The target is a transcriptional regulator from Streptomyces, possibly a single domain of the full protein. The binder is a nanobody of 121 residues, numbered sequentially along its chain rather than by an antibody scheme. All structures and binding effects described here come from computation, and none has been measured.

Target sequence: MPEAHETSVPHGVGVMMVPPWREGLVVAVLPDVYRDIVEIISDAPGPMQAKQIVPRIGLPTTTGKIEGTRGKLKRLVERGWLDEDTPGQFTLARQGPGRDRANSQ

Starting nanobody: QVQLQESGGGLEQPGGSLRLSCATSGVSFFPSDMGWYRQAPGKQRELVATFRHSVKIEYADFVEGRFTISRDNAKNTVYLQMNGLRPEDTAVYYCHARALDGGGDSYVEYWGQGTQVTVSS

Co-folded model of the target and the binder:
Amino acid sequence: MPEAHETSVPHGVGVMMVPPWREGLVVAVLPDVYRDIVEIISDAPGPMQAKQIVPRIGLPTTTGKIEGTRGKLKRLVERGWLDEDTPGQFTLARQGPGRDRANSQ
Amino acid sequence: QVQLQESGGGLEQPGGSLRLSCATSGVSFFPSDMGWYRQAPGKQRELVATFRHSVKIEYADFVEGRFTISRDNAKNTVYLQMNGLRPEDTAVYYCHARALDGGGDSYVEYWGQGTQVTVSS
């Protein structure tokens, strides 16, 4: 049995694990703040920027918090939950959770 | 240290109105969720109304349009306008907030001490 010295491997250490999107996953599988970010964007009438999301998740609108939130948004893009078609503007991924909405329209 | 302080409770007659306020006694407090729960004697605490993600409003079904939640974002103060009060609205009303900690990764929940609302004929 390999000894798990650190369950805090770089992916997931200090940041909740964000599973890659796949068909069948619902937003509830996302940890804490990542779930809130996706829900906020899902409810938004259009693309959202990090500075718009910061107060929605209960953070002060400071440069550090905006950059931290942008990091989370970039990770959600990497994992297939969001798209960033325009730099700094985020939407539900059309090849992900936004797929069902695009088909309905 | 953040504290929530409710005010505006009291005794009212059926059909009457009360306005509850919840003020934050801390600096730099930006809750993602903030609102009201209530607990009647012998019952479990239940949601009344809340802001989620700072803007989305949710009401419990029993509110039936009688209560209105509002907020002053500059003051992190939340209000509950209670109209059409009924005896079954008698309870302690608690302010509740959910906010990220300073690290930005974990939520912390805050509760006020409660304000009594009593509705009797």

The site is largely helical. On the target, an acid-rich stretch carries D32, D36, E39 and D43, interspersed with V33, R35 and I40. Beside it, P55, R56 and I57 lead into a nonpolar loop of G58, L59 and P60, while M16, K65 and K72 complete the site.

In the starting design, the nanobody's CDR1 lies against target residues I57 to P60. CDR2 meets the acidic stretch, P55 and R56, and CDR3 reaches from D32 and D36 across to K65 and K72. Each variant is built on, and compared with, the best design so far, called the working design.

## Variant 1: F29V

Binder residue F29, in CDR1, makes no lasting contact with the target. Relative to the starting design, F29V is predicted to make the nanobody a better binder.

V29 rests against target G58, L59 and P60, where a compact branched side chain may fit more easily than a ring. Binder H53 gains a backbone hydrogen bond to target R56, while binder G102 loses its own to K65. This variant becomes the working design.

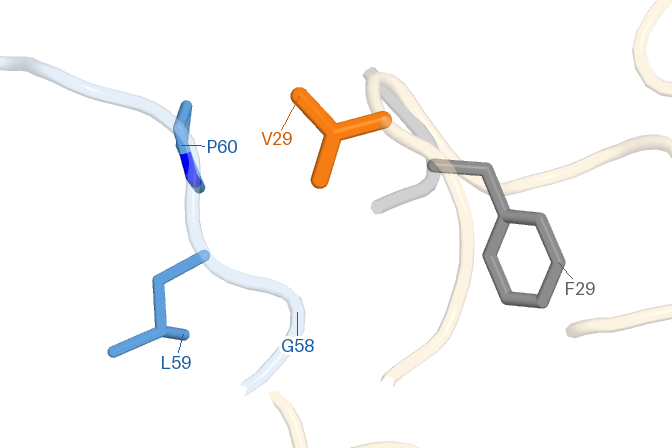
F29V beside target G58, L59 and P60, with the old side chain in gray, the new one in orange and target residues in blue. Dashes in these pictures mark polar contacts in a single prediction; a bond that most other predictions lack is treated as absent in the text.

## Variant 2: L100Y and Y107L

In CDR3, L100 touches target L59, while Y107 lies along target D32, V33 and D36 and hydrogen-bonds to D36. Under L100Y and Y107L, predicted binding is better.

Y100 contacts target D32, V33 and I57, and hydrogen-bonds to D36 and the backbone of D32 and V33. L107 touches only D32, and binder H53 gains a hydrogen bond to D36. A tyrosine at 100 plausibly serves this mixed polar and nonpolar surface better than one at 107, although the two mutations are not separated. Both are carried forward.

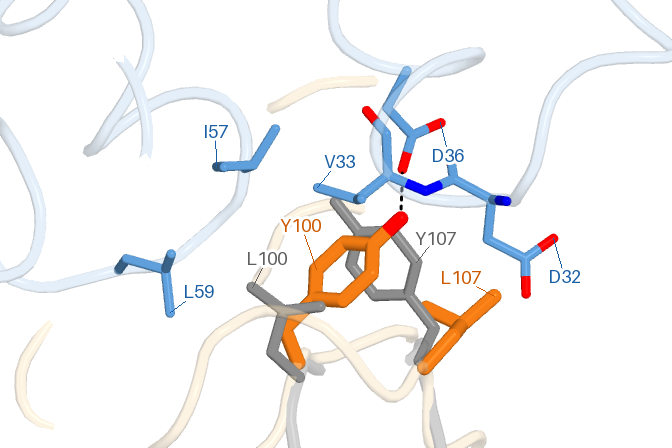
L100Y and Y107L with target D32, V33, D36, I57 and L59.

## Variant 3: S32Q and Y100D

Binder S32, in CDR1, touches target I57, and Y100 bridges I57 and the acidic stretch. With S32Q and Y100D in place, predicted binding falls sharply.

The complex cannot be modelled reliably, so the new contacts are unknown. Aspartate would remove the ring and bring negative charge toward target D32 and D36, but the longer glutamine could also be responsible. Neither mutation is kept.

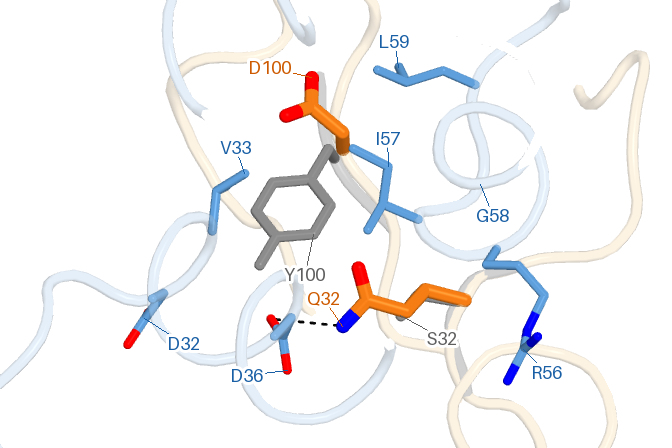
Y100D and S32Q with target D32, V33, D36 and R56 to L59.

## Variant 4: S28R

S28, in CDR1, has no persistent contact with the target. In the presence of S28R, modelled binding appears essentially unaffected.

The arginine finds no partner either, which probably explains why its charge adds nothing. Binder S54 loses its hydrogen bond to the backbone of target P55, and binder K56 fits less closely against D43, without evident cost. The working design retains S28.

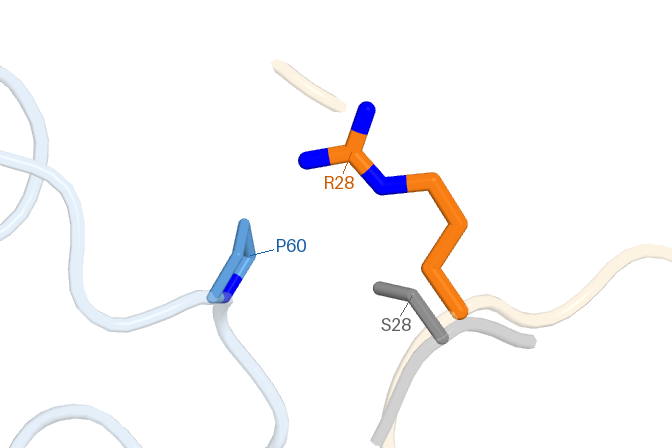
S28R near target P60.

## Variant 5: G103R

G103, in CDR3, only grazes target K65. With G103R, the predicted affinity stays about where it was.

R103 is just as marginal to K65, and binder K56 again loses close contact with D43. Position 103 seems peripheral enough to accept a long, positive side chain even near a lysine. The mutation is not adopted.

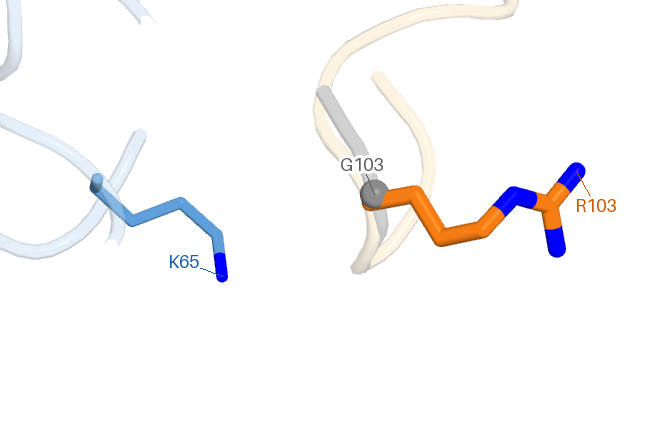
G103R near target K65.

## Variant 6: Y100K

Y100 lies against target D32, V33 and I57 and hydrogen-bonds to D36 and the nearby backbone. Relative to the working design, Y100K is predicted to make the nanobody a far poorer binder.

No dependable binding arrangement emerges. This single mutation isolates position 100 and suggests that charge complementary to the aspartates cannot replace a broad, rigid ring with a hydroxyl at its tip. The tyrosine stays.

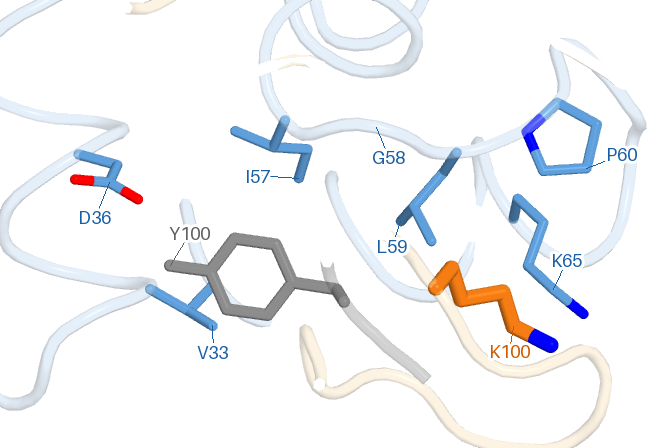
Y100K with target V33, D36, I57 to P60 and K65.

## Variant 7: Y100N and G103F

Y100 spans target D32, V33, D36 and I57, whereas G103 just brushes K65. Under Y100N and G103F, computed binding is much worse.

N100 hydrogen-bonds to the backbone of target I57 and touches G58 and L59, leaving the acidic stretch behind. Binder H53 loses a hydrogen bond to D36, and F103 remains at the fringe of K65. Asparagine, too short to span what tyrosine does, is the likelier cause, though phenylalanine is not tested alone. Both are dropped.

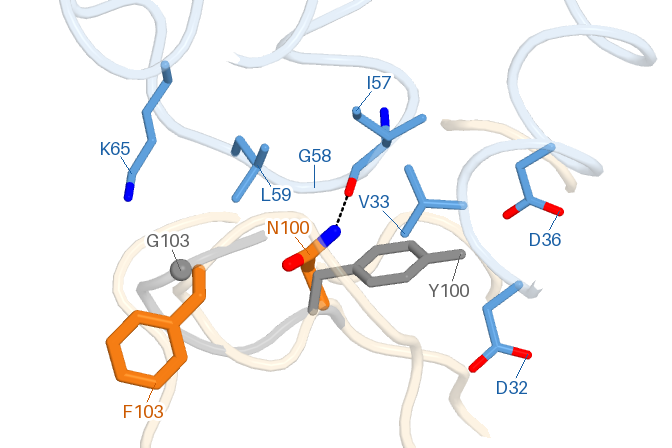
Y100N and G103F with target D32, V33, D36, I57 to L59 and K65.

## Variant 8: S32W and D105P

Binder S32 sits against target I57, and D105, in CDR3, forms a salt bridge with target K72. With S32W and D105P in place, predicted binding falls steeply.

W32 touches target G58 instead, and P105 has only a glancing contact with target V33. The salt bridge disappears, as do the contact of binder V29 with L59 and the bond from binder S54 to the P55 backbone. Crowding by tryptophan, loss of the charge pair or proline's constraint on the loop could each contribute. The working design is unchanged.

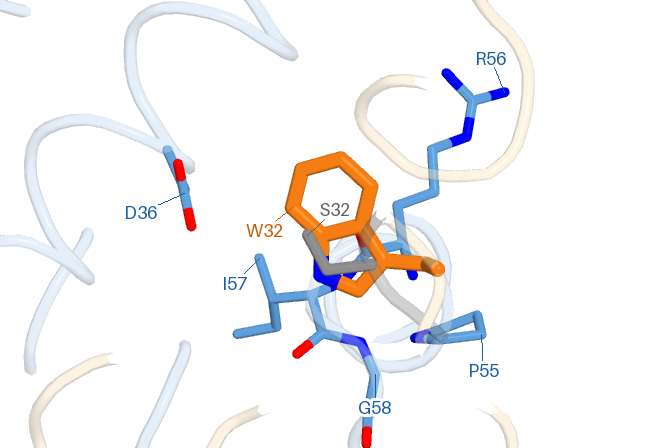
S32W with target D36 and P55 to G58.

## Variant 9: D33Y and G103S

Binder D33, in CDR1, has no stable partner on the target, and G103 lies at the edge of K65. In the presence of D33Y and G103S, predicted binding appears enhanced.

Y33 hydrogen-bonds to target R35 and D36 and rests against D36, while S103 stays peripheral. Binder S32 and S54 gain hydrogen bonds to the backbone of target R56, and binder R52 forms a salt bridge with E39. The contacts point to tyrosine, which reaches the helix and removes a negative charge facing an acidic surface, but this variant cannot apportion the gain. Both mutations enter the working design.

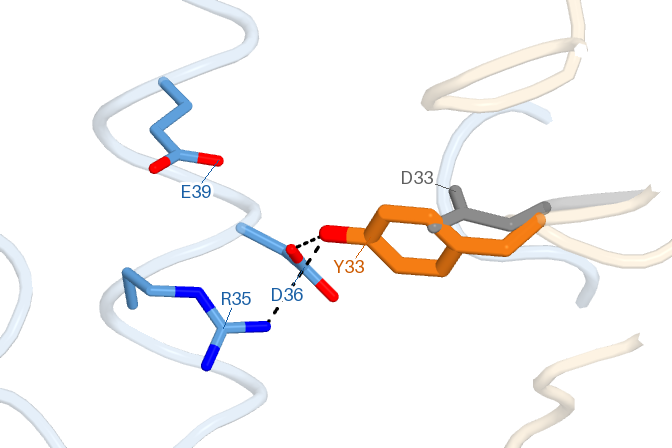
D33Y with target R35, D36 and E39.

## Variant 10: Y33V

Binder Y33 hydrogen-bonds to target R35 and D36. With Y33V, the predicted affinity falls.

Valine makes no sustained contact, and binder S32 and S54 lose their bonds to the backbone of target R56. Since only position 33 changes, the tyrosine itself appears to matter, perhaps also by holding neighbouring loops in place. Y33 is retained.

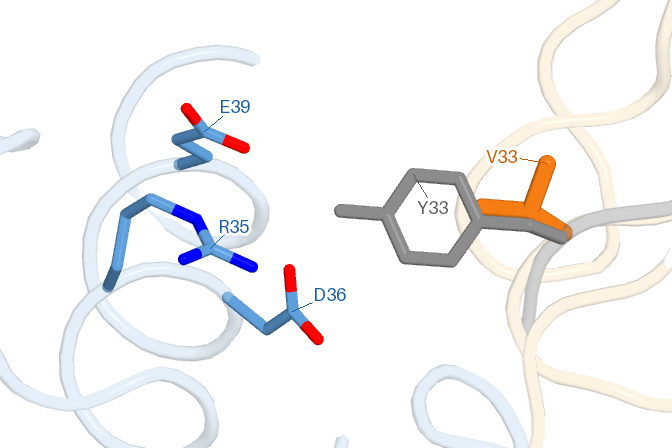
Y33V with target R35, D36 and E39.

## Variant 11: R98P and Y100N

In CDR3, R98 lies near the similarly charged target R35, and Y100 engages target D32, V33, D36 and I57. Relative to the working design, R98P and Y100N yield a far poorer binder in the prediction.

The nanobody docks differently, with P98 against target M16 and N100 only skimming L59 and K65. Any relief of charge repulsion is presumably outweighed by losing the tyrosine, by proline reshaping the loop, or by both. Neither mutation is carried forward.

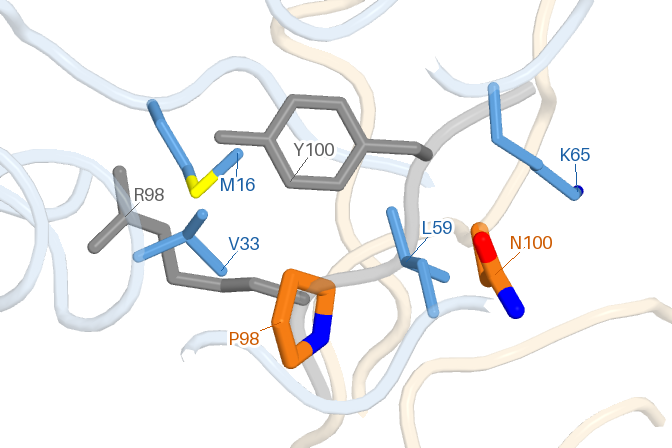
Y100N and R98P with target M16, V33, L59 and K65, the old binder superimposed on the new pose.

## Variant 12: Y33I and G102D

Binder Y33 engages target R35 and D36, and G102, in CDR3, again hydrogen-bonds through its backbone to K65. Under Y33I and G102D, modelled binding is worse.

I33 fails to engage the target, and binder S32 loses its bond to the R56 backbone. D102 keeps the backbone bond to K65 but forms no salt bridge. The resemblance to Y33V suggests that the missing tyrosine is the cause. Both mutations are set aside.

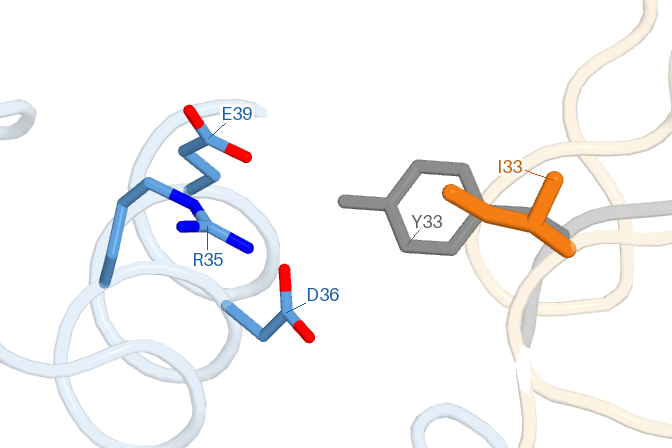
Y33I with target R35, D36 and E39.

## Variant 13: V29F

Binder V29 contacts target G58, L59 and P60, and V29F restores the starting residue. With V29F in place, predicted binding stays roughly level.

F29 once more makes no lasting contact. The contacts do not explain why losing this patch now costs so little, though interactions acquired since the first variant may have made it dispensable. The working design keeps V29.

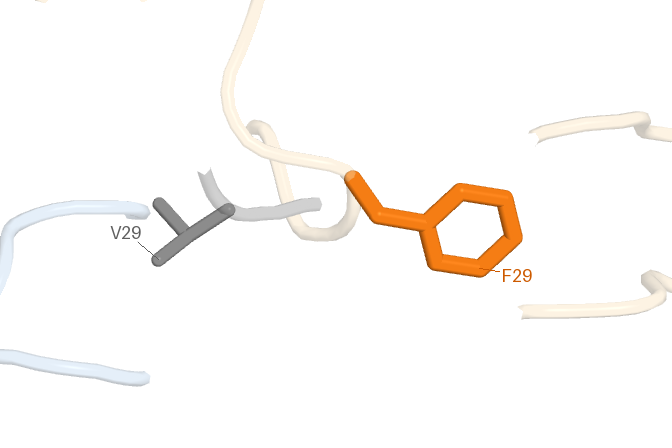
V29F, with the old binder superimposed on the new pose and no target residue close enough to draw.

## Variant 14: L107E

L107, in CDR3, leans on target D32. In the presence of L107E, computed binding appears greatly diminished.

E107 sits close to target D32 and D36, so repulsion between carboxylates is the probable cause. The disturbance extends to CDR1, where Y33 loses its hydrogen bonds to R35 and D36, and S32 its bond to the R56 backbone. Leucine is kept.

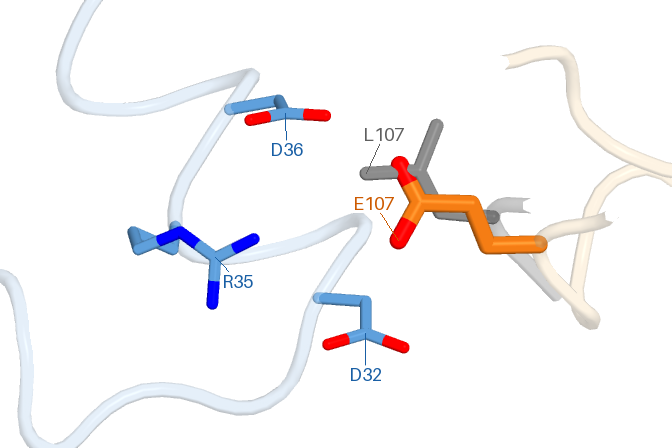
L107E with target D32, R35 and D36.

## Variant 15: S32N and G102L

Binder S32 touches target I57 and hydrogen-bonds to the R56 backbone, while the backbone of binder G102 bonds to K65. With S32N and G102L, the expected affinity falls.

L102 preserves the bond to K65. N32 still touches I57 but hydrogen-bonds to D36 instead of R56, and binder Y33 loses its hold on R35 and D36. Asparagine may compete with the tyrosine for D36, although an effect of leucine cannot be excluded. Neither mutation is adopted.

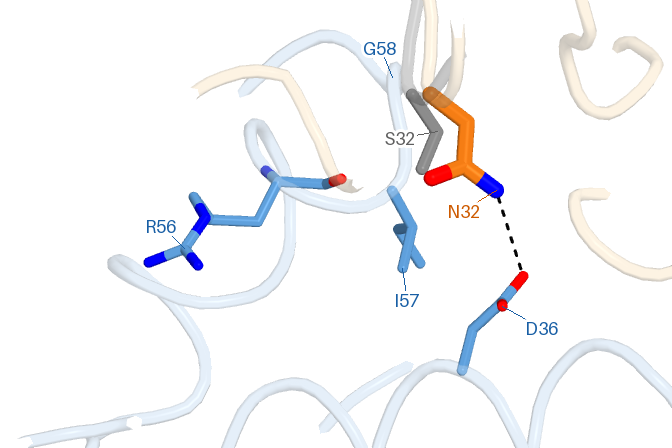
S32N with target D36, R56, I57 and G58, the old binder superimposed on the new pose.

## Variant 16: G102R

Binder G102 meets target K65 through a backbone hydrogen bond. Relative to the working design, G102R is predicted to give a roughly equivalent binder.

R102 maintains that bond, as aspartate and leucine do, which suggests that the interaction depends little on the side chain. The working design retains glycine.

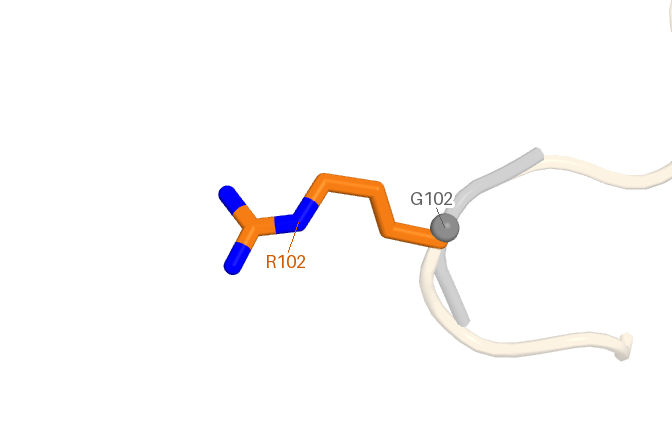
G102R, with no target residue close enough to draw.

## Variant 17: Y33H

Binder Y33 rests on target D36 and hydrogen-bonds to it and to R35. Under Y33H, predicted binding is much worse.

H33 scarcely reaches D36. Binder S32 and S54 lose their bonds to the R56 backbone and Y100 loses contact with I57, while a salt bridge from binder R98 to D36 does not compensate. Like valine and isoleucine, histidine probably lacks the reach of tyrosine's hydroxyl, though why it fares worse than they do is unclear. Y33 stays.

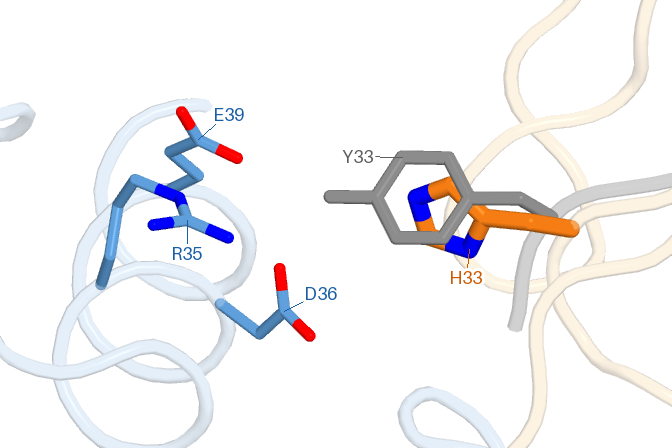
Y33H with target R35, D36 and E39.

## The final design

The best design overall is variant 9, which carries F29V, D33Y, L100Y, G103S and Y107L. It is predicted to bind far better than the starting nanobody, and its interface is modelled with confidence.

Final nanobody: QVQLQESGGGLEQPGGSLRLSCATSGVSVFPSYMGWYRQAPGKQRELVATFRHSVKIEYADFVEGRFTISRDNAKNTVYLQMNGLRPEDTAVYYCHARAYDGSGDSLVEYWGQGTQVTVSS

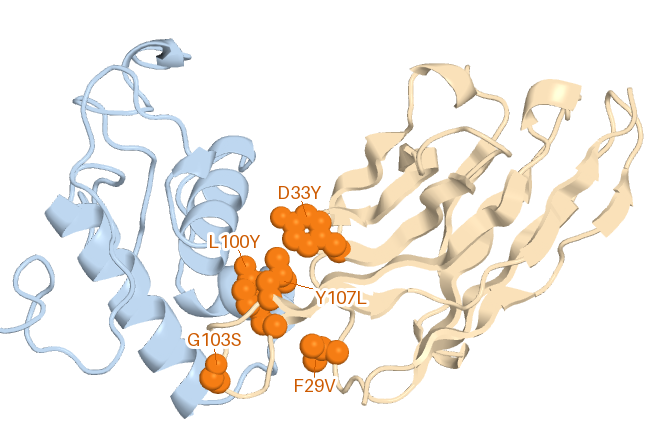
The final complex, with the target in pale blue, the binder in pale orange and side chains that differ from the start as orange spheres.

## What the target wants from a binder

The predictions favor tyrosines at binder positions 33 and 100, converging on target D36. Y33 also bonds to target R35, while Y100 covers V33 and I57 and bonds to the helix backbone. Every replacement of either tyrosine, alone or paired with another mutation, lowers predicted binding.

Around them, the predictions favor an uncharged residue such as leucine at binder 107 and a small serine at binder 32, although larger residues at 32 are tested only in pairs. In CDR2, R52, H53 and K56 complement the target's acids, and S54 bonds to its backbone. These residues are never varied, so their importance is inferred from contacts, as is largely true of the salt bridge between binder D105 and target K72.

Binder positions 28, 102 and 103 accept arginine without predicted benefit, and valine at 29 helps early but appears optional later. The changes to avoid are shortening either tyrosine, placing negative charge beside target D32 and D36, and trading the ring at 100 for a positive charge. Prolines in CDR3 also warrant caution, as both appear only in paired variants with much weaker predicted binding.